# Fitting an antibody to a charged site on a Bacillaceae alanine acetyltransferase

This site on a Bacillaceae alanine acetyltransferase posed a problem of mixed chemistry. A helix presented several arginines and a lysine around a glutamate, while a neighboring loop offered a leucine between two glycines. A binder had to accommodate charges of both signs, nonpolar surface and exposed backbone within one footprint.

Target sequence: MFTHRIDSATYMKLLEPQDSDKLYQLIDSSREHLRQWLPWVDQNTTVEHSRQFIQHTLDQFASNNGFTAGIWYQGALAGVIGFHKIDWSNRSTSLGYWLGEEYTGLGLMQKAVSKSLDYAFLELRLNRVEIRSAIGNVRSRRIPEKLNFTHEGTIRQAEKLVYGYVNHNVYGMLLEEWEAKENSKTNDDETNG

Starting antibody Fv: VH: QVQLQESGPGLVKPSETLSLTCTVSGGSISNYYWSWVRQPPGKGLEWIGYIFNSNDPVYNPSLKSRLTISVDMSKSQFSLTLSSATAADTAVYYCARLEDEDDILYFAYWGQGTLVTVSS VL: DIVMTQSPLSLPVTPGEPASISCRSSQSLEKGPEHKYLAWYLQKPGQSPQLLIYLGSNRASGVPDRFSGSGSGTDFTLKISRVEAEDVGVYYCMQSFNEPFTFGQGTRLEIK

Structure prediction before any mutation:
């Protein structure tokens, strides 16, 4: 079982077929909230759609081409985080994530993204992790911004949503930047000791 | 303690650009949310926008088309410009630092405020 | 935009007596018992606003314990157990649940 603990109440665990009911319930209870930026929720209308999604992500994991984890908070499935396909020749990937409506505003995603970067850089030995976020999605932007990703550019009209095209900001983090940040935390902890 | 001080012209002519600077001292300008809030004479408070580091600002939609907020890290300052000023922009302008508690923002530290009058 | 409605708008109080100010939002400001996107500010005459209460009920540093915040969902209350002369000013509630951040109209507290 692939599991990464974030804190005493929160962990990330690879989604498995037995999680299908909980994933569907989370999507369905958060549908209006998620639809604003994630139109795919309208095509996930049964538990079987969620099971097929999980099976697809497990196939991707088995091909060493990414994974999808659930974020578990106080024993409940709160959201999803995962690497899109992994470019092994360039050692890069991109990160996608969402939380159910009830679980937003609790600081969960920033912690989950930070742990995912540790995994990407320290265990998978990747060089680059990318996050794309619509400019108008202020909550999604806060994550890479607060973690000090570099804002590398804006892709104009990158996604068509129900109400029109939106631009995406592109945020990047490099291995050497992540290592420098972690070394600074270690040194500060030691000097504050 | 962190201290914030607004500066800039107190009188702006209609159609010209209102421009203010907030100087931050006694604390770091990096890794905090910085915001502008205004108060027309005898009226309530109106949030203008905020910025975190040198990222894209978040603006009040009512002002967005005329508004620019930016940070100068080397001078420990952040700035406000509001183009095409009208009499409705006459207000006391405050700069403030937002605190972030689990992604819940609130105005913890305020500058003294500076009155800007838009008048011929 | 989330509309914040305060009541009363004017509050004359005898020193030593309690005071209560209501703030109602047009939608819920709560993501859980400890995640309330509501703050209270006091603007004393001639001064900048100052933080009194954050997260619905937490007192800011240096704020006397006679001030308390409570409420949930769309209904929040600021209480002063015993009003003192230094409490005179305009009280504002503010939501940070969604941008634009919005304030109530203000409640002017005066000594009668």
């Amino acid at each position: 079982m692939f599991t990464h603990r974030i804190d005493s109440a929160t962990y990330m665990k690879l989604l498995e077929p037995q999680d299908s009911d909980k994933l569907y319930q989370l999507i369905d209870s958060s549908r209006e909230h998620l639809r604003q930026w994630l139109p795919w929720v309208d095509q996930n209308t049964t538990v079987e759609h969620s099971r097929q999604f999980i099976q697809h992500t497990l196939d991707q994991f088995a091909s060493n081409n990414g994974f999808t984890a659930g974020i578990w908070y106080q024993g409940a499935l709160a959201g999803v985080i995962g690497f899109h396909k992994i470019d092994w020749s360039n050692r890069s990937t991109s990160l996608g994530y969402w939380l159910g409506e009830e679980y937003t505003g609790l600081g969960l995603m920033q912690k989950a993204v930070s742990k995912s970067l540790d995994y990407a850089f320290l265990e998978l030995r990747l060089n680059r992790v990318e996050i794309r976020s619509a400019i108008g999605n202020v909550r999604s932007r806060r994550i890479p911004e607060k973690l000090n990703f570099t804002h590398e550019g804006t892709i104009r009209q990158a996604e068509k949503l129900v109400y029109g095209y939106v631009n995406h900001n592109v945020y990047g983090m490099l291995l050497e930047e992540w290592e420098a940040k972690e070394n600074s935390k270690t040194n500060d902890d030691e000097t504050n000791g | 303690q962190v201290q914030l001080q607004e500066s800039g012209p107190g009188l702006v002519k209609p159609s010209e650009t209102l421009s203010l600077t907030c100087t931050v001292s006694g604390g770091s300008i990096s890794n905090y949310y910085w915001s502008w809030v205004r108060q027309p004479p005898g009226k309530g408070l109106e949030w203008i926008g905020y910025i975190f580091n040198s990222n894209d600002p978040v603006y009040n939609p009512s002002l967005k088309s005329r508004l620019t907020i930016s940070v100068d890290m080397s001078k420990s300052q952040f700035s406000l410009t509001l183009s095409s000023a009208t009499a409705a922009d006459t207000a006391v302008y405050y700069c403030a630092r937002l605190e972030d508690e689990d992604d819940i923002l609130y105005f913890a530290y305020w500058g003294q405020g500076t009155l800007v009058t838009v008048s011929s | 935009d989330i509309v914040m409605t305060q009541s009363p708008l004017s509050l004359p109080v005898t020193p030593g007596e309690p005071a209560s100010i209501s703030c109602r939002s047009s939608q819920s400001l709560e993501k859980g018992p400890e995640h309330k996107y509501l703050a209270w500010y006091l603007q004393k005459p001639g001064q900048s606003p100052q933080l009194l209460i954050y997260l619905g009920s937490n007192r800011a540093s240096g704020v006397p314990d006679r001030f308390s915040g409570s409420g949930s969902g769309t209904d929040f209350t600021l209480k002063i157990s015993r009003v003192e002369a230094e409490d005179v000013g305009v009280y504002y509630c503010m939501q940070s649940f969604n941008e634009p951040f919005t304030f109530g109209q203000g409640t002017r507290l005066e000594i009668k």

All structures were generated by modelling, and the effects on binding were predicted from those interfaces rather than measured. Antibody residues are marked HC (heavy chain) or LC (light chain), and unmarked residues belong to the target. Numbering is sequential along each chain.

In the starting model, CDR-H2, CDR-H3 and CDR-L3 met the charged helix, while CDR-L1 lay against the loop. Each variant was made from and compared with the current lead, initially this starting Fv.

## HC Asp100→Asn / HC Leu105→Phe

HC Asp100→Asn / HC Leu105→Phe scored far below the current lead. In CDR-H3, HC Asp100 had formed a salt bridge with target Lys146, and HC Leu105 had rested against Arg142. The variant could not be placed reliably. Losing the charge or crowding the arginine with a ring may have been responsible.

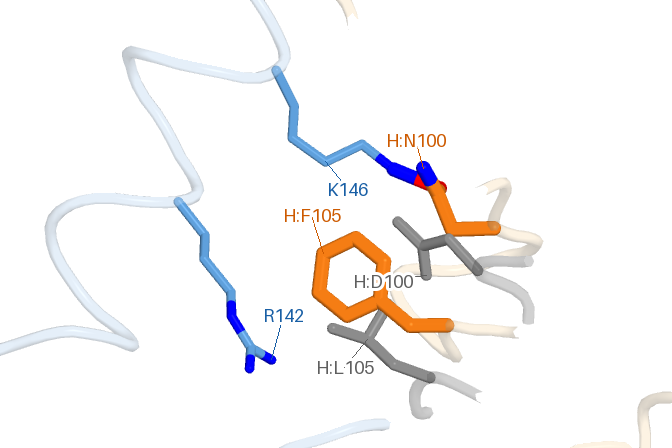
HC Asp100→Asn / HC Leu105→Phe, with old side chains in gray, new ones in orange, and target Arg142 and Lys146 in blue. The close-ups each come from a single predicted structure, whose polar contacts are dashed; the description keeps to bonds found in a majority of the models.

## HC Leu105→Asp / LC His35→Phe

Predicted affinity fell with HC Leu105→Asp / LC His35→Phe. The aspartate replaced packing against Arg142 with salt bridges to Arg139 and Arg142, and the CDR-L1 phenylalanine touched Gly105 as well as Leu106. Elsewhere, hydrogen bonds formed to Glu145, but CDR-H2 lost contacts with Lys146, Asn148 and Asn169. Those losses may have offset the new charge pairing.

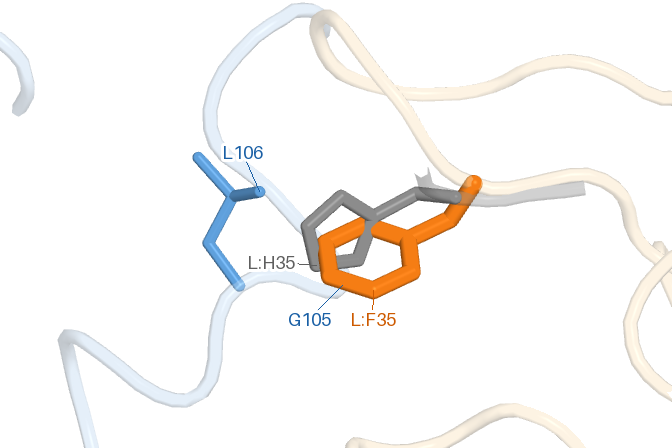
LC His35→Phe beside target Gly105 and Leu106.

## HC Tyr50→Phe / HC Asp56→Glu

The calculation strongly disfavored HC Tyr50→Phe / HC Asp56→Glu. In CDR-H2, HC Tyr50 had hydrogen-bonded to Arg142, while HC Asp56 had bonded to Asn169 and, through its own backbone, to Arg141. No dependable complex emerged. Although both mutations were conservative, removing a hydroxyl or lengthening an acid could have upset these distance-sensitive bonds.

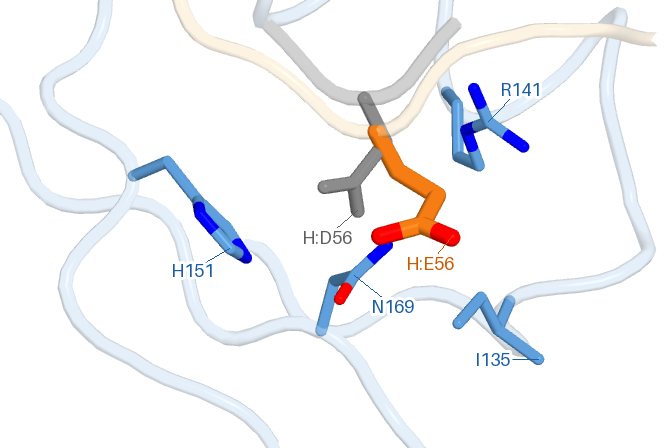
HC Asp56→Glu with target Ile135, Arg141, His151 and Asn169.

## HC Tyr50→Ser / LC Tyr37→Asn

HC Tyr50→Ser / LC Tyr37→Asn was predicted to be highly deleterious, and its binding geometry remained uncertain. Serine kept a hydroxyl but was probably too short to reach Arg142 as the tyrosine had. LC Tyr37 in CDR-L1 had only grazed Thr104, Gly105 and Arg139, though losing its ring may also have mattered.

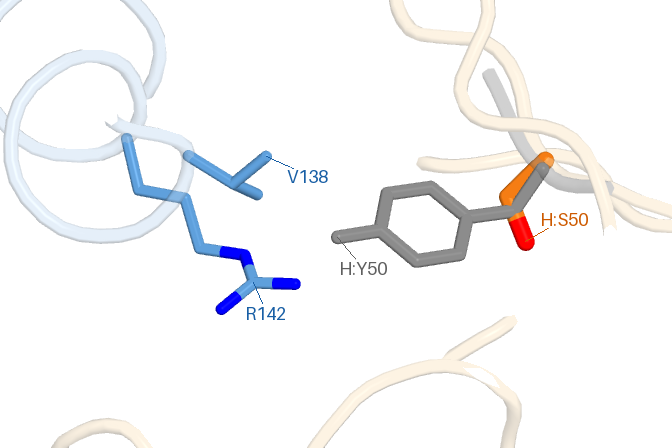
HC Tyr50→Ser near target Val138 and Arg142.

## HC Asn53→Leu / LC His35→Ala

HC Asn53→Leu / LC His35→Ala underperformed the current lead in silico by a wide margin. The modelling did not settle on an interface. A leucine side chain could not reproduce the CDR-H2 asparagine's hydrogen bond to Asn148, and alanine offered much less surface than histidine for covering Leu106. Either loss could have contributed.

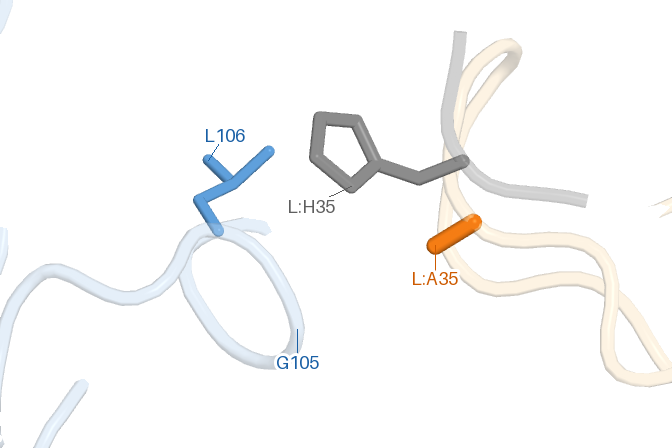
LC His35→Ala with target Gly105 and Leu106.

## HC Phe52→Leu / HC Asn55→Ile

Predicted affinity fell sharply with HC Phe52→Leu / HC Asn55→Ile in CDR-H2. The leucine preserved packing against Glu145 and Lys146, and the isoleucine reached beyond Glu145 to His151 and Tyr171. Contacts with the target loop also grew. However, HC Asn53 lost its hydrogen bond to Asn148 and HC Asp103 its salt bridge to Arg142, suggesting that extra packing was a poor exchange for these polar links.

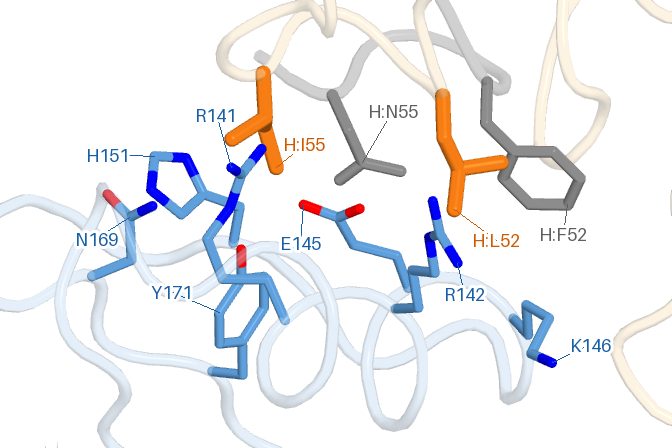
HC Phe52→Leu / HC Asn55→Ile among target residues including Glu145, Lys146, His151 and Tyr171.

## LC His35→Phe

On its own, LC His35→Phe scored below the current lead. Both rings lay against Leu106, so the contacts did not explain the difference, although histidine's polar nitrogens may suit the exposed loop backbone better. This mutation could thus account for some or all of the decline seen when it accompanied HC Leu105→Asp.

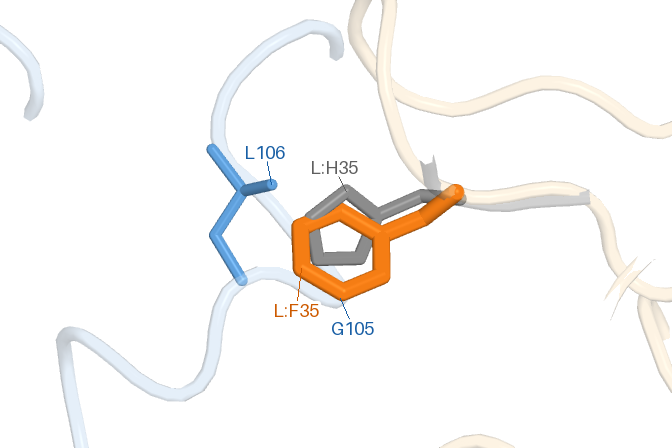
LC His35→Phe next to target Gly105 and Leu106.

## HC Asp103→Glu

HC Asp103→Glu was predicted to be neutral, and the current lead was retained. The CDR-H3 aspartate had formed salt bridges with Arg142 and Lys146, also holding Arg142 through packing and a backbone hydrogen bond. The longer glutamate instead paired with Arg139, lay across Gly105 and Gly107, and hydrogen-bonded to the Gly107 backbone. LC Lys31 and LC Tyr37 gained loop packing too. The two arrangements appeared roughly equivalent.

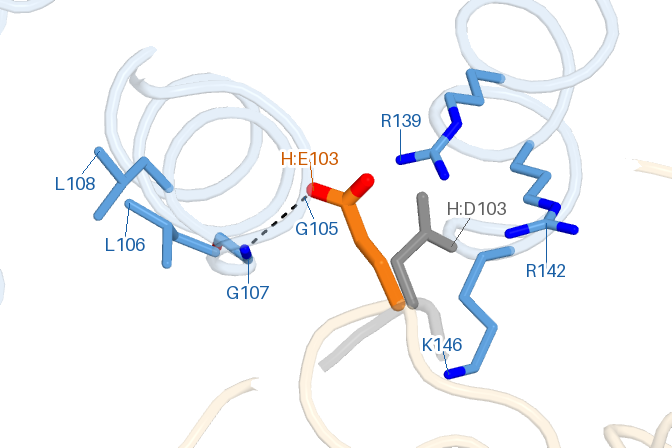
HC Asp103→Glu with target Gly105 through Leu108, Arg139, Arg142 and Lys146.

## HC Phe52→Met / LC Glu99→Arg

HC Phe52→Met / LC Glu99→Arg was heavily disfavored by the calculation. Methionine kept contact with Glu145 but not Lys146, and the CDR-L3 arginine rested on Val138 in place of the glutamate's salt bridge to Arg142. Despite some CDR-H3 gains, Arg142 also lost its hydrogen bond with HC Tyr50 and its salt bridge with HC Asp103, and HC Asn53 released Asn148. Charge reversal near Arg142 was a plausible cause, though it was not isolated here.

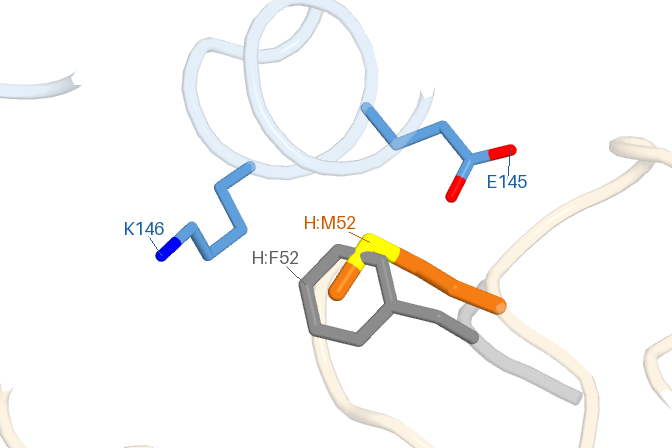
HC Phe52→Met beside target Glu145 and Lys146.

## HC Asn55→Glu / HC Asp102→Ser

A large fall in predicted affinity followed HC Asn55→Glu / HC Asp102→Ser. The glutamate gained a hydrogen bond to His151 but brought negative charge close to Glu145, where a neutral amide had rested. In CDR-H3, serine gave up the aspartate's packing against Leu106 and only brushed Gly105 and Gly107. Repulsion and lost packing may both have counted.

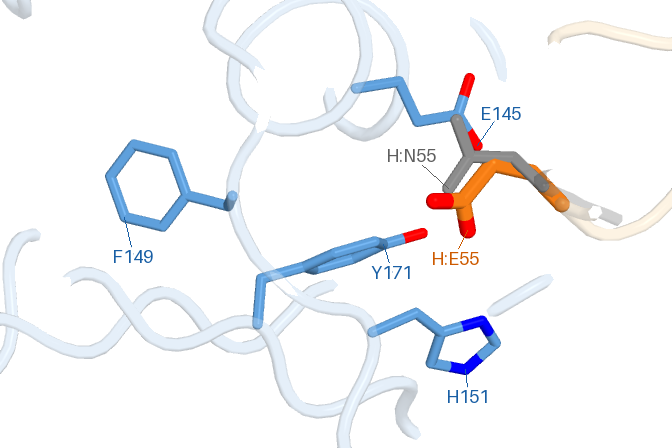
HC Asn55→Glu with target Glu145, Phe149, His151 and Tyr171.

## LC Glu99→Lys

The single mutation LC Glu99→Lys scored far below the current lead. It replaced the acid that had paired with Arg142 by a positive side chain, and no reliable complex was obtained. Like the earlier arginine variant, it suggested that this position tolerated positive charge poorly.

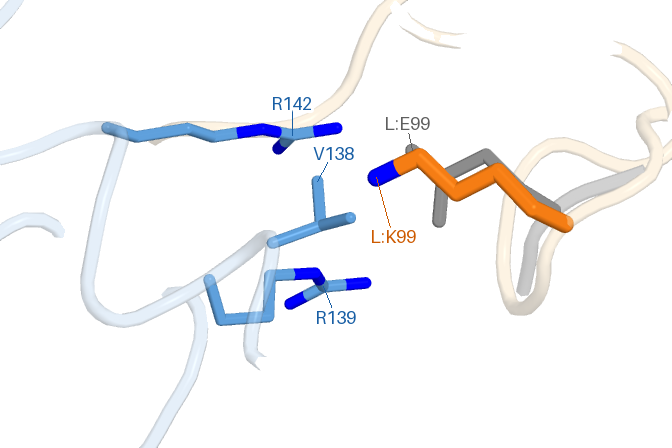
LC Glu99→Lys laid onto the earlier design's pose, with target Val138, Arg139 and Arg142.

## HC Asn53→Glu / LC Phe97→Tyr

HC Asn53→Glu / LC Phe97→Tyr greatly underperformed in silico. The glutamate scarcely reached Asn148, losing the asparagine's hydrogen bond. In CDR-L3, tyrosine kept the backbone hydrogen bond to Arg139, and LC Glu99 gained a salt bridge to that arginine. The contacts pointed toward the HC mutation, but the two effects were not separated.

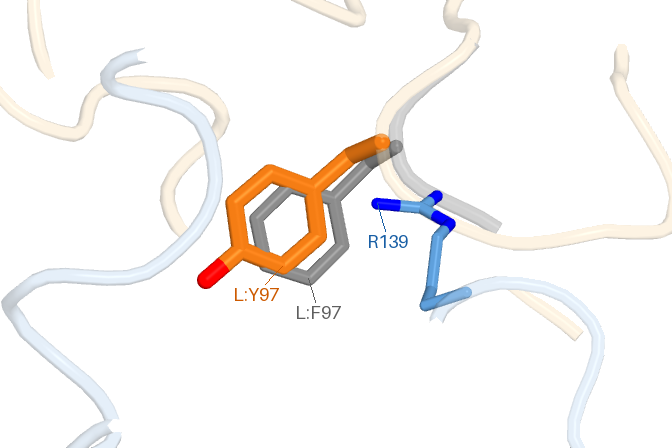
LC Phe97→Tyr beside target Arg139.

## HC Asn31→His

HC Asn31→His in CDR-H1 was predicted to be strongly deleterious. The asparagine had made only glancing contact with Asn148, yet the variant could not be positioned with confidence. The larger ring may have fitted poorly, but the contacts did not explain so large an effect.

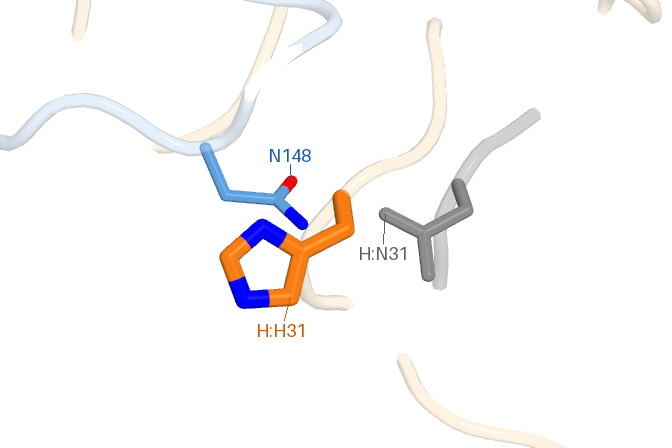
HC Asn31→His near target Asn148.

## LC Phe97→Leu

Predicted affinity rose with LC Phe97→Leu, and this variant became the current lead. The position's backbone hydrogen bond to Arg139 persisted, while HC Asp103 gained a salt bridge to the same arginine. The benefit may have been indirect, with a smaller, nonaromatic side chain leaving Arg139 room to meet CDR-H3.

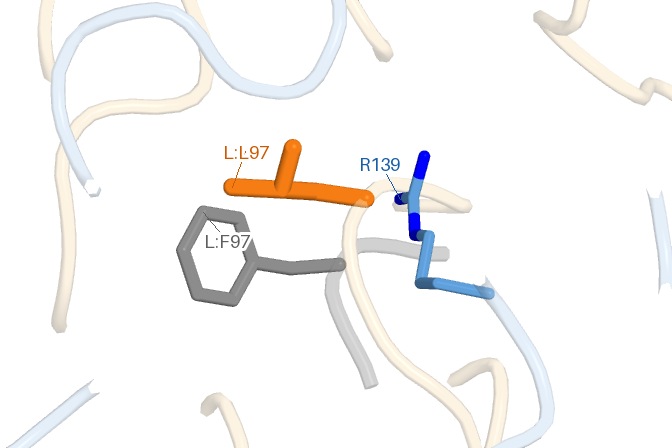
LC Phe97→Leu beside target Arg139.

## HC Leu105→Gln / LC His35→Leu

HC Leu105→Gln / LC His35→Leu scored far below the current lead, which now carried LC Leu97. No trustworthy arrangement was found. Glutamine made polar a position that had originally packed against Arg142, while leucine removed the imidazole ring beside Leu106. Either change could have disturbed the fit.

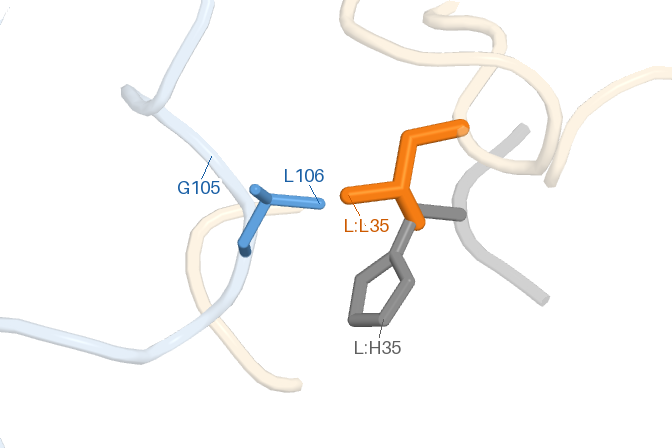
LC His35→Leu with target Gly105 and Leu106.

## HC Asp103→Glu / LC Leu29→Val

HC Asp103→Glu / LC Leu29→Val outperformed the current lead in silico, and both mutations were carried forward. The aspartate had paired with Arg139, Arg142 and Lys146. Glutamate kept only the Arg139 salt bridge, but again lay across Gly105 and Gly107 and hydrogen-bonded to the Gly107 backbone. Neither residue at LC position 29 contacted the target consistently.

Because HC Asp103→Glu alone had been neutral, the gain may have depended on valine adjusting CDR-L1, on the presence of LC Leu97, or on both.

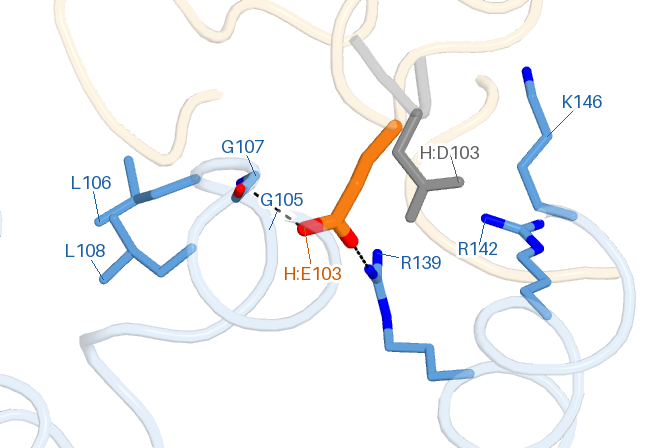
HC Asp103→Glu among target Gly105 through Leu108, Arg139, Arg142 and Lys146.

## HC Asn55→Asp / LC Gly32→Leu

The calculation strongly disfavored HC Asn55→Asp / LC Gly32→Leu and left its interface unresolved. HC Asn55 had rested against Glu145, so aspartate may have been repelled, as suspected for glutamate earlier. LC Gly32 had only skimmed Leu106, and a bulky replacement could have crowded or strained CDR-L1.

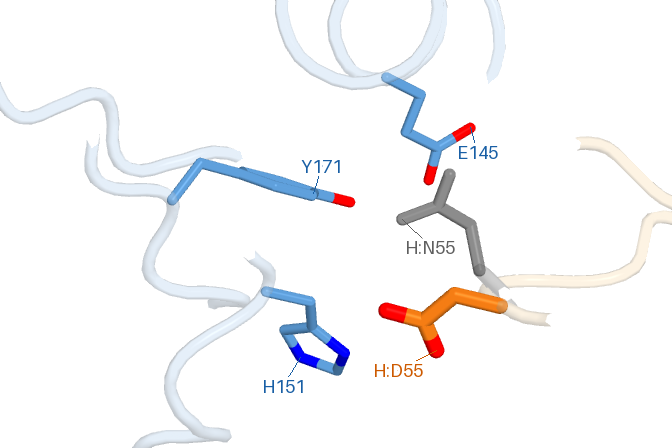
HC Asn55→Asp laid onto the earlier design's pose, with target Glu145, His151 and Tyr171.

## Final design: HC Asp103→Glu / LC Leu29→Val / LC Phe97→Leu

The best design overall combined HC Asp103→Glu / LC Leu29→Val / LC Phe97→Leu. It scored far above the starting Fv in silico, and its interface was modelled with confidence.

Final sequence: VH: QVQLQESGPGLVKPSETLSLTCTVSGGSISNYYWSWVRQPPGKGLEWIGYIFNSNDPVYNPSLKSRLTISVDMSKSQFSLTLSSATAADTAVYYCARLEDEDEILYFAYWGQGTLVTVSS VL: DIVMTQSPLSLPVTPGEPASISCRSSQSVEKGPEHKYLAWYLQKPGQSPQLLIYLGSNRASGVPDRFSGSGSGTDFTLKISRVEAEDVGVYYCMQSLNEPFTFGQGTRLEIK

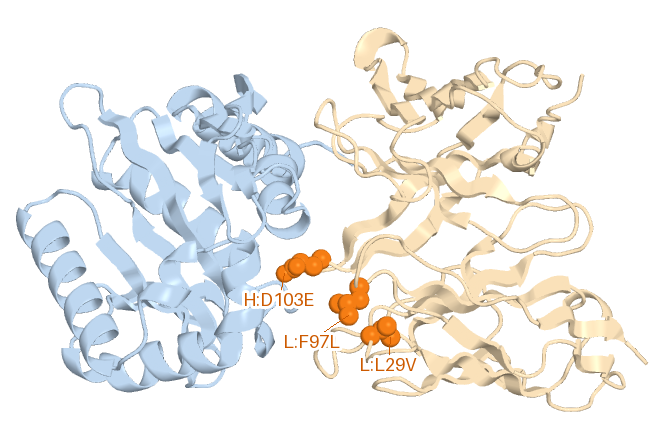
The final complex, with the target in pale blue, the binder in pale orange and side chains that differ from the start as orange spheres.

## What the predictions favored

Along the helix, the predictions favored acids facing the target's basic residues: HC Asp100 at Lys146, HC Glu103 at Arg139 and LC Glu99 at Arg142, which also hydrogen-bonded to HC Tyr50. At LC position 97, whose backbone bonded to Arg139, leucine was preferred to phenylalanine.

Around Glu145 and Asn148, the favored design kept neutral side chains. Aromatic HC Phe52 covered Glu145 and Lys146, HC Asn55 rested on Glu145, and HC Asn31 and HC Asn53 hydrogen-bonded to Asn148. Nearby, HC Asp56 linked to Arg141 and Asn169, and nonpolar HC Val58 met Val138. On the target loop, LC Lys31, LC His35, LC Tyr37 and HC Glu103 each combined packing with hydrogen bonding.

The clearest changes to avoid, each disfavored on its own, were lysine at LC position 99, histidine at HC position 31 and, less severely, phenylalanine at LC position 35. Paired mutations argued more tentatively against placing an acid beside Glu145 or replacing HC Tyr50 or HC Asn53. Added contacts alone did not ensure higher predicted affinity: the calculation favored engaging Arg139 and the loop while preserving the hydrogen bonds of CDR-H2.